# A nanobody against a Burkholderiaceae thioredoxin family protein

The binder covers a patch of loops and helix on a thioredoxin family protein from Burkholderiaceae, where aromatic side chains lie among charged and polar ones.

Target sequence: MKHLKPQARENTVLKMLLKGFFLLTFLGASASAFAGTQPYNKAQFDGALAHGKPVVIWFHASWCPTCRAQQPAVDRLATSSEMKDVTVFVADFDKETALEKALRVAQQSTFVVFRGGREVARSTGETDEQAIRATWGKAL

Starting nanobody: QVQLVESGGGLVQAEGSLRLSCLVSGDISSIYGMGWYRQAPGKQREFVARIDDDGDTDYADSVRGRFTISKDNSKKTLYLQMGSLQPEDTAVYYCRLSSPRSYWGQGTQVTVSS

Predicted complex (target, then binder):
Amino acid sequence: MKHLKPQARENTVLKMLLKGFFLLTFLGASASAFAGTQPYNKAQFDGALAHGKPVVIWFHASWCPTCRAQQPAVDRLATSSEMKDVTVFVADFDKETALEKALRVAQQSTFVVFRGGREVARSTGETDEQAIRATWGKAL
Amino acid sequence: QVQLVESGGGLVQAEGSLRLSCLVSGDISSIYGMGWYRQAPGKQREFVARIDDDGDTDYADSVRGRFTISKDNSKKTLYLQMGSLQPEDTAVYYCRLSSPRSYWGQGTQVTVSS
């Protein structure tokens, strides 16, 4: 009596364990997506634009009450499924002076939005989540 | 170390004029631009005017046509000529220098009485 051994069953369990491990690794990557935003970095920004990725830059200052009022909307939108493909950079208004000159950004609380490697929208001082959502949505 | 010192603030009646000065001192590696910001009581600091190292200017809509920014590089001094002043222009005015990082002055009070 020559029947197949449960060898295929062990290979199936190994594939399930590898898929489970890959799923856990994917959940780890999803944890970084829950952060939602990242510090502005020139090389990462230039790379994102070169690949045509949707980008939002938020010009933020620690002394800015309007930036504080924007924070809840930024947190919700940056972690939303709607904005999952949008890369959101936080640019320190007091540090990112070269970027501010290049983009002609004059004030903290500014969003600058990119689609397909070019700027498509901006806003300054907006705190209403629906208005911020509409502005960021131009990246998509 | 870089220092910015504003002067020329004071009390003025509505429709009056003031000229603010900002003296820059210290070792500065490069200058991308300079600007004026203001903070009224109970409000956030807001942009007023900017002049880039190329001489390009930009103004907040609320002051466009009334205020003029200028600089004198030989004196390391930034100016804000403020005309047609209104009570809503009452604020502490801050000078900003944009270099590889930003620098702020301590501010000068402008008070416009009706």

All structures and binding effects here are computed, not measured. Numbering is sequential along each chain rather than by an antibody scheme. Target residues are marked as such; all others are the binder's. Each design modifies the incumbent, the best design so far.

## Y32D

Problem: Tyr32 in CDR1 rests against target Thr97, Ala98 and Lys101. Gain, loss or no change from Y32D?

Solution: A predicted loss. Asp32 has no lasting contact, and Asp52 loses its salt bridge to target Arg104. Either removing the ring or adding the charge could be responsible.

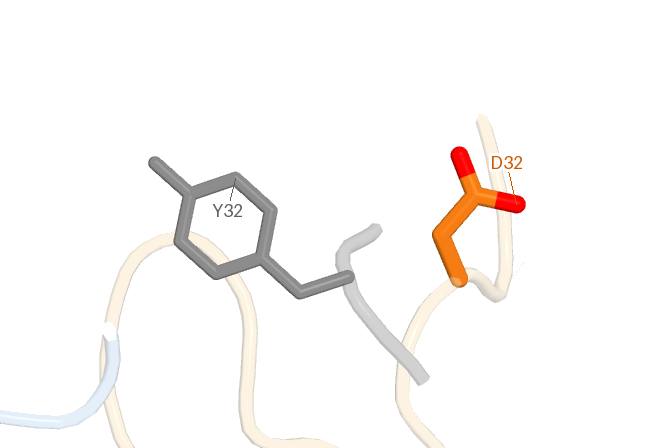
Y32D, old side chain gray and new orange, with the old binder overlaid on the new pose; target residues, otherwise blue, are too distant to appear. These views use one predicted model apiece and draw its polar contacts as dashes; some don't hold up in repeat predictions, and the text doesn't count them.

## S98M

Problem: Ser98 in CDR3 touches target Thr97. Would S98M be expected to raise or lower binding?

Solution: Raise it, most likely. Met98 also touches target Thr97, and its longer, nonpolar side chain may fit there more snugly. This design becomes the incumbent.

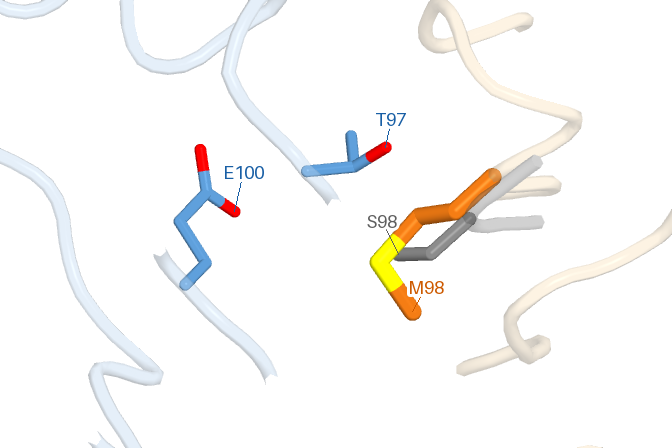
S98M beside target Thr97 and Glu100.

## R50G/R101G

Problem: Arg50 in CDR2 lies near the likewise positive target Arg104, while Arg101 in CDR3 grazes target Asp94 and Thr97. Evaluate R50G/R101G: better binder, worse binder, or equivalent?

Solution: A far worse binder is predicted, with no reliable placement on the target. Two glycines may loosen the loops enough to outweigh any relief of charge repulsion.

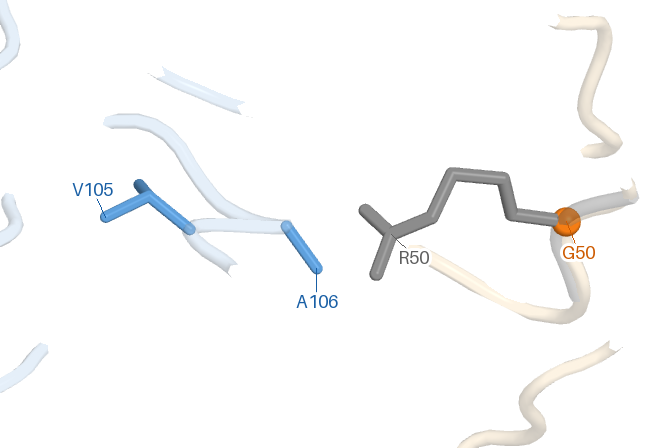
R50G overlaid on the earlier pose, with target Val105 and Ala106.

## S102Y

Problem: Ser102 in CDR3 nestles against target Asp94 and hydrogen-bonds to its backbone. Predict the effect of S102Y on complex formation.

Solution: Complex formation is predicted to be strongly disfavoured. No convincing arrangement emerges, perhaps because tyrosine cannot reproduce serine's close-range bonding.

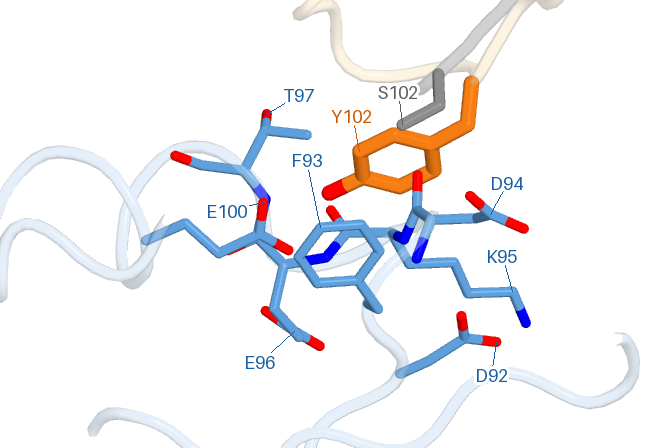
S102Y overlaid on the earlier pose, with target Asp94 and its neighbours.

## M98V

Problem: Met98 lies against target Thr97. Gain, loss or no change from M98V?

Solution: A computed loss. Val98 still meets target Thr97 and Ser102 adds a hydrogen bond to target Asp94, but framework Gln44 leaves target Pro65. Since methionine outperforms both serine and valine, reach may matter more than nonpolar character alone.

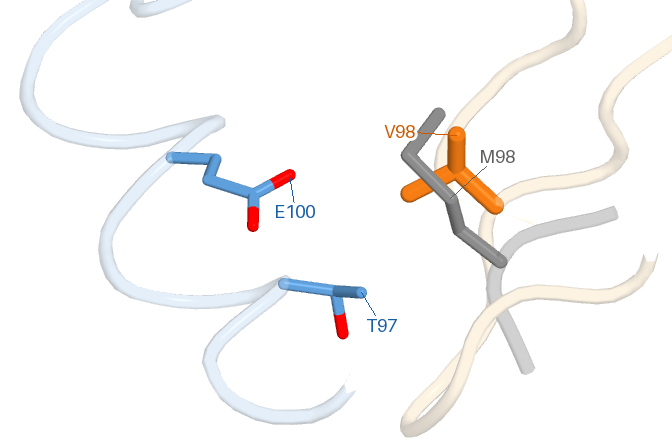
M98V beside target Thr97 and Glu100.

## Y32H

Problem: In the incumbent, Tyr32 contacts target Thr97 and Ala98. Would Y32H be expected to raise or lower binding?

Solution: Lower it sharply, most likely. His32 finds no stable partner, Gln44 leaves target Pro65, and Arg50 is no longer close to target Arg104. These changes do not explain so large a drop.

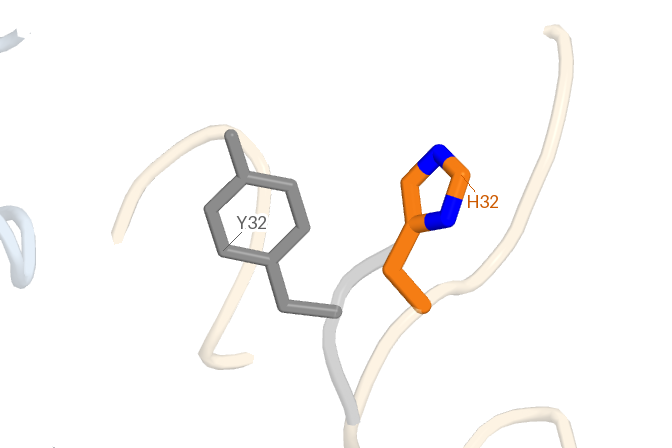
Y32H, with the old binder overlaid on the new pose and no target residue near enough to draw.

## D53S/P100K

Problem: Asp53 in CDR2 forms a salt bridge with target Lys101, and the backbone of Pro100 in CDR3 hydrogen-bonds to target Thr97. Evaluate D53S/P100K: better, worse, or equivalent?

Solution: About equivalent in the prediction, so the incumbent stays. Both new residues only brush the target. However, Asp54 now pairs with target Lys101 and Tyr32 leans on that lysine, which may compensate.

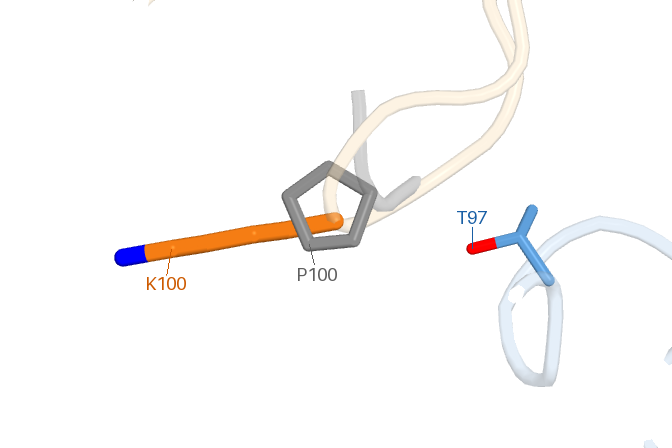
P100K beside target Thr97.

## Y32W/S102G

Problem: Tyr32 touches target Thr97 and Ala98, and Ser102 bonds to target Asp94. Predict the effect of Y32W/S102G on complex formation.

Solution: It is predicted to be heavily disfavoured. Trp32 keeps tyrosine's contacts and adds target Lys101, but Gly102 loses serine's hydrogen bonds, and framework Trp104 parts from target Trp63. Losing serine is a plausible cause, though tryptophan may contribute.

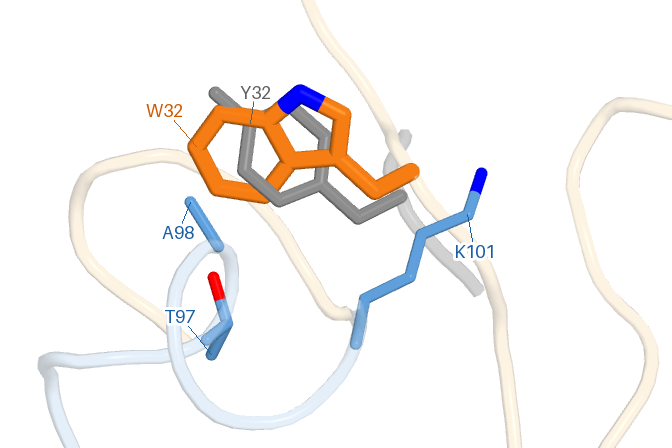
Y32W beside target Thr97, Ala98 and Lys101.

## D52Y/R96I

Problem: Asp52 in CDR2 has no lasting contact in the incumbent. Arg96 in CDR3 lies against target Phe93, bonds to its backbone and forms a salt bridge with target Glu100. Gain, loss or no change from D52Y/R96I?

Solution: A large predicted loss, with no dependable pose. Isoleucine cannot supply arginine's charge or side-chain hydrogen bonds, which may explain this, although neither substitution is tested alone.

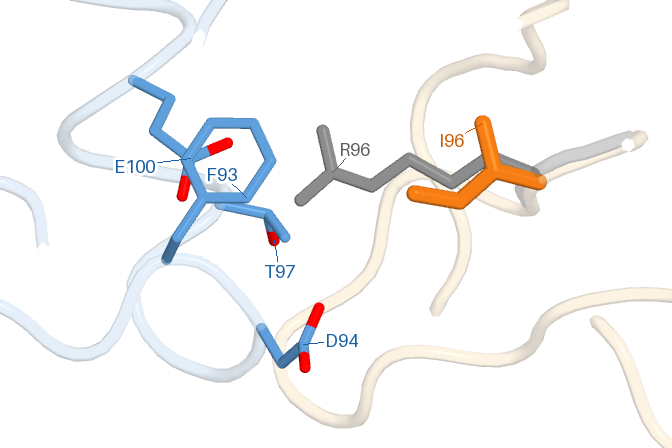
R96I overlaid on the earlier pose, near target Phe93 and Glu100.

## R96F/S102W

Problem: Arg96 engages target Phe93 and Glu100, while Ser102 holds target Asp94. Would R96F/S102W be expected to raise or lower binding?

Solution: Lower it greatly, most likely. The binder cannot be placed with confidence. Two bulky aromatics probably disrupt the polar bonding along this target loop.

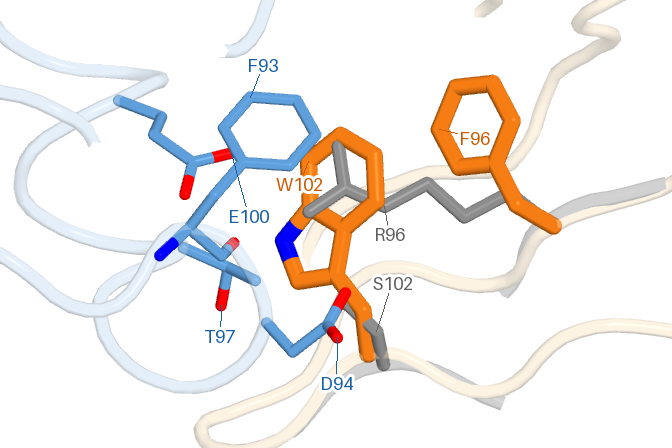
R96F/S102W overlaid on the earlier pose, near target Phe93, Asp94 and Glu100.

## R50H/R101N

Problem: Arg50 sits near target Arg104, and Arg101 skims target Asp94 and Thr97. Evaluate R50H/R101N: better, worse, or equivalent?

Solution: A much worse binder, as modelled. His50 makes no persistent contact, Asn101 remains peripheral, and Gln44 leaves target Pro65. Both designs replacing Arg50 so far fare badly, but both also change Arg101, and the contacts offer little explanation.

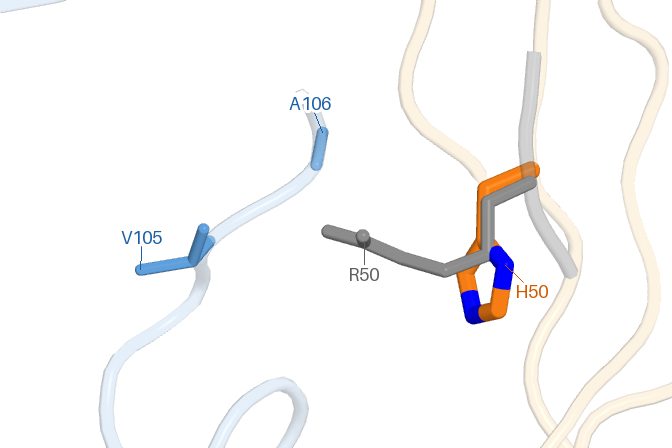
R50H beside target Val105 and Ala106.

## D52W/D58E

Problem: In CDR2, Asp52 lacks a steady partner and Asp58 only grazes target Arg104. Predict the effect of D52W/D58E on complex formation.

Solution: Complex formation is predicted to be favoured, and both substitutions join S98M in the incumbent. Trp52 lies against target Lys101, while the longer Glu58 reaches target Arg104 in a salt bridge. Asp54 and Asp56 gain bridges to target Lys101 and Arg104 respectively, and Arg50 trades proximity to that arginine for contact with target Ala106. Better packing and charge pairing probably both help.

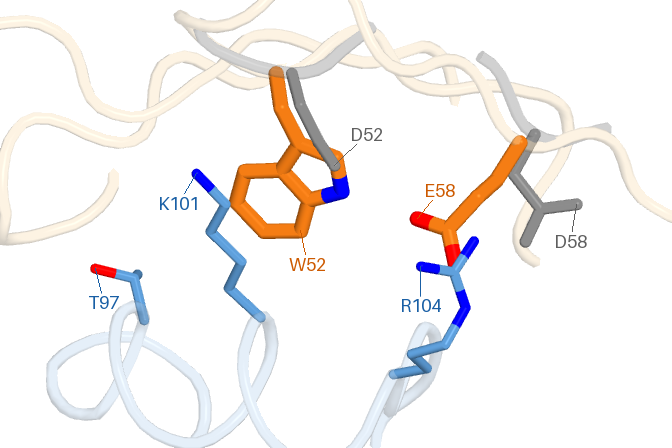
D52W/D58E beside target Thr97, Lys101 and Arg104.

## D56F/R96G

Problem: Asp56 in CDR2 pairs with target Arg104, and Arg96 engages target Phe93 and Glu100. Gain, loss or no change from D56F/R96G?

Solution: A large computed loss, without a trustworthy pose. Removing the binder's half of two salt bridges is the likely cost, though their shares are unknown.

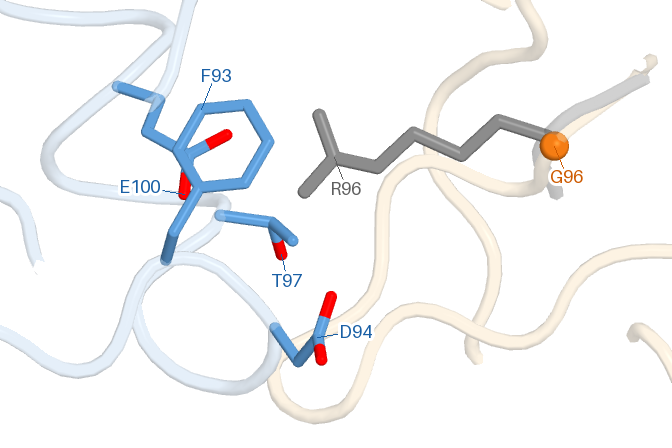
R96G overlaid on the earlier pose, near target Phe93 and Glu100.

## R50Q/R96H

Problem: Arg50 bonds to the backbone of target Val105 and touches target Ala106; Arg96 holds target Phe93 and Glu100. Would R50Q/R96H be expected to raise or lower binding?

Solution: Lower it greatly, most likely. Gln50 and His96 still touch target Ala106 and Phe93 respectively, but the arginines' hydrogen bonds and salt bridge vanish. Framework contacts also rearrange, losing bonds to target Gln108. Packing alone appears insufficient.

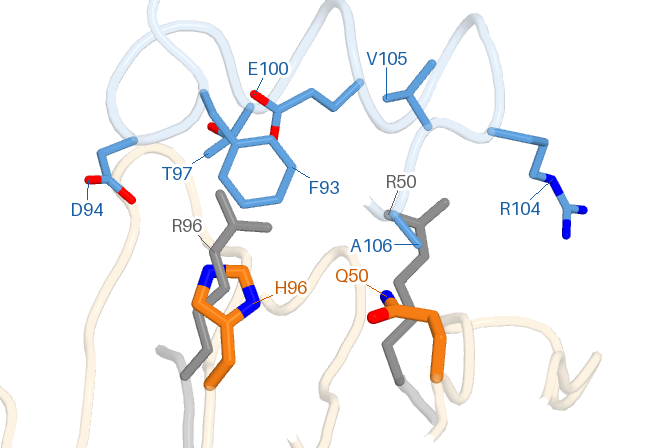
R50Q/R96H near target Phe93, Glu100, Val105 and Ala106.

## Y32S/R101S

Problem: Tyr32 rests on target Thr97 and Ala98, and Arg101 brushes target Asp94. Evaluate Y32S/R101S: better, worse, or equivalent?

Solution: A better binder is predicted, and it becomes the incumbent. Ser32 only skims target Thr97, as Ser101 does target Asp94 and Lys95, so the contacts do not explain the gain. In this combination, the ring at binder position 32 appears dispensable.

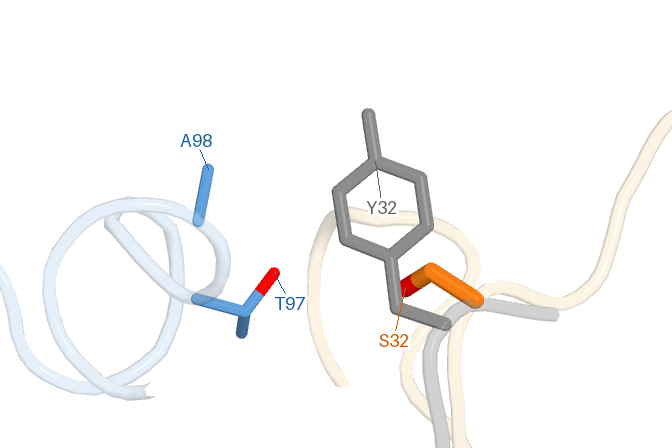
Y32S beside target Thr97 and Ala98.

## W52E/M98G

Problem: Trp52 contacts target Lys101, and Met98 contacts target Thr97. Predict the effect of W52E/M98G on complex formation.

Solution: It is predicted to be strongly disfavoured, and no reliable complex emerges. Glutamate could in principle pair with lysine, but removing two large packing side chains probably costs more.

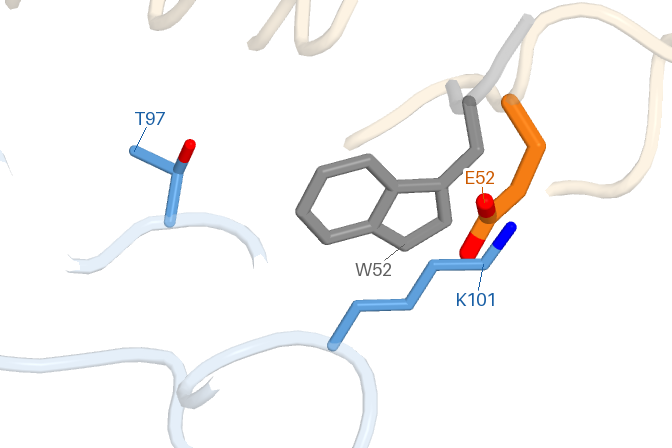
W52E overlaid on the earlier pose, with target Thr97 and Lys101.

## Y32S/D52W/D58E/S98M/R101S

The best design overall carries these five substitutions. It is predicted to bind far better than the starting nanobody, through a confidently modelled interface.

Final sequence: QVQLVESGGGLVQAEGSLRLSCLVSGDISSISGMGWYRQAPGKQREFVARIWDDGDTEYADSVRGRFTISKDNSKKTLYLQMGSLQPEDTAVYYCRLMSPSSYWGQGTQVTVSS

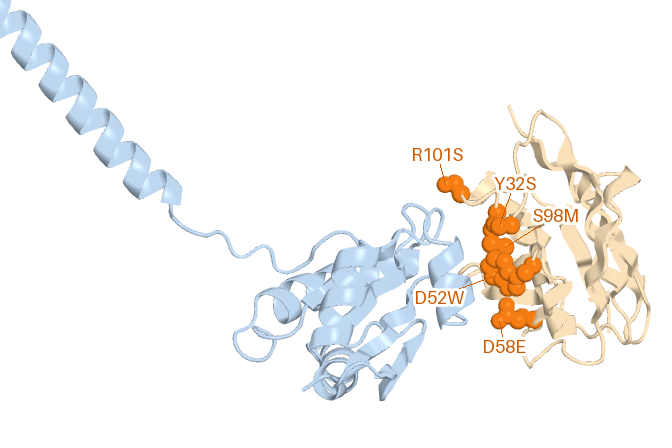
The final complex, target pale blue and binder pale orange, with substituted side chains as orange spheres.

## What this target wants

In CDR3, the predictions favour Arg96 against target Phe93 and Glu100, a small hydrogen-bonding Ser102 against target Asp94, and a long, flexible Met98 against target Thr97. In CDR2, they favour bulky Trp52 and acidic Asp54, Asp56 and Glu58 around target Lys101 and Arg104, with Arg50 reaching the backbone of target Val105. Among these positions, only 98 and 102 are tested by single substitutions.

The unvaried framework supplies the rest. Tyr37, Phe47 and Trp104 cover target Phe93, Ala106 and Trp63, while Gln44 and the Arg45 backbone bond to target Gln108.

The predictions argue against replacing Arg50 or Arg96, putting aromatics or glycine at binder position 102, or shortening Met98. At binder position 32, they disfavour aspartate and histidine, yet favour serine when it is paired with Ser101 in the design carrying D52W/D58E.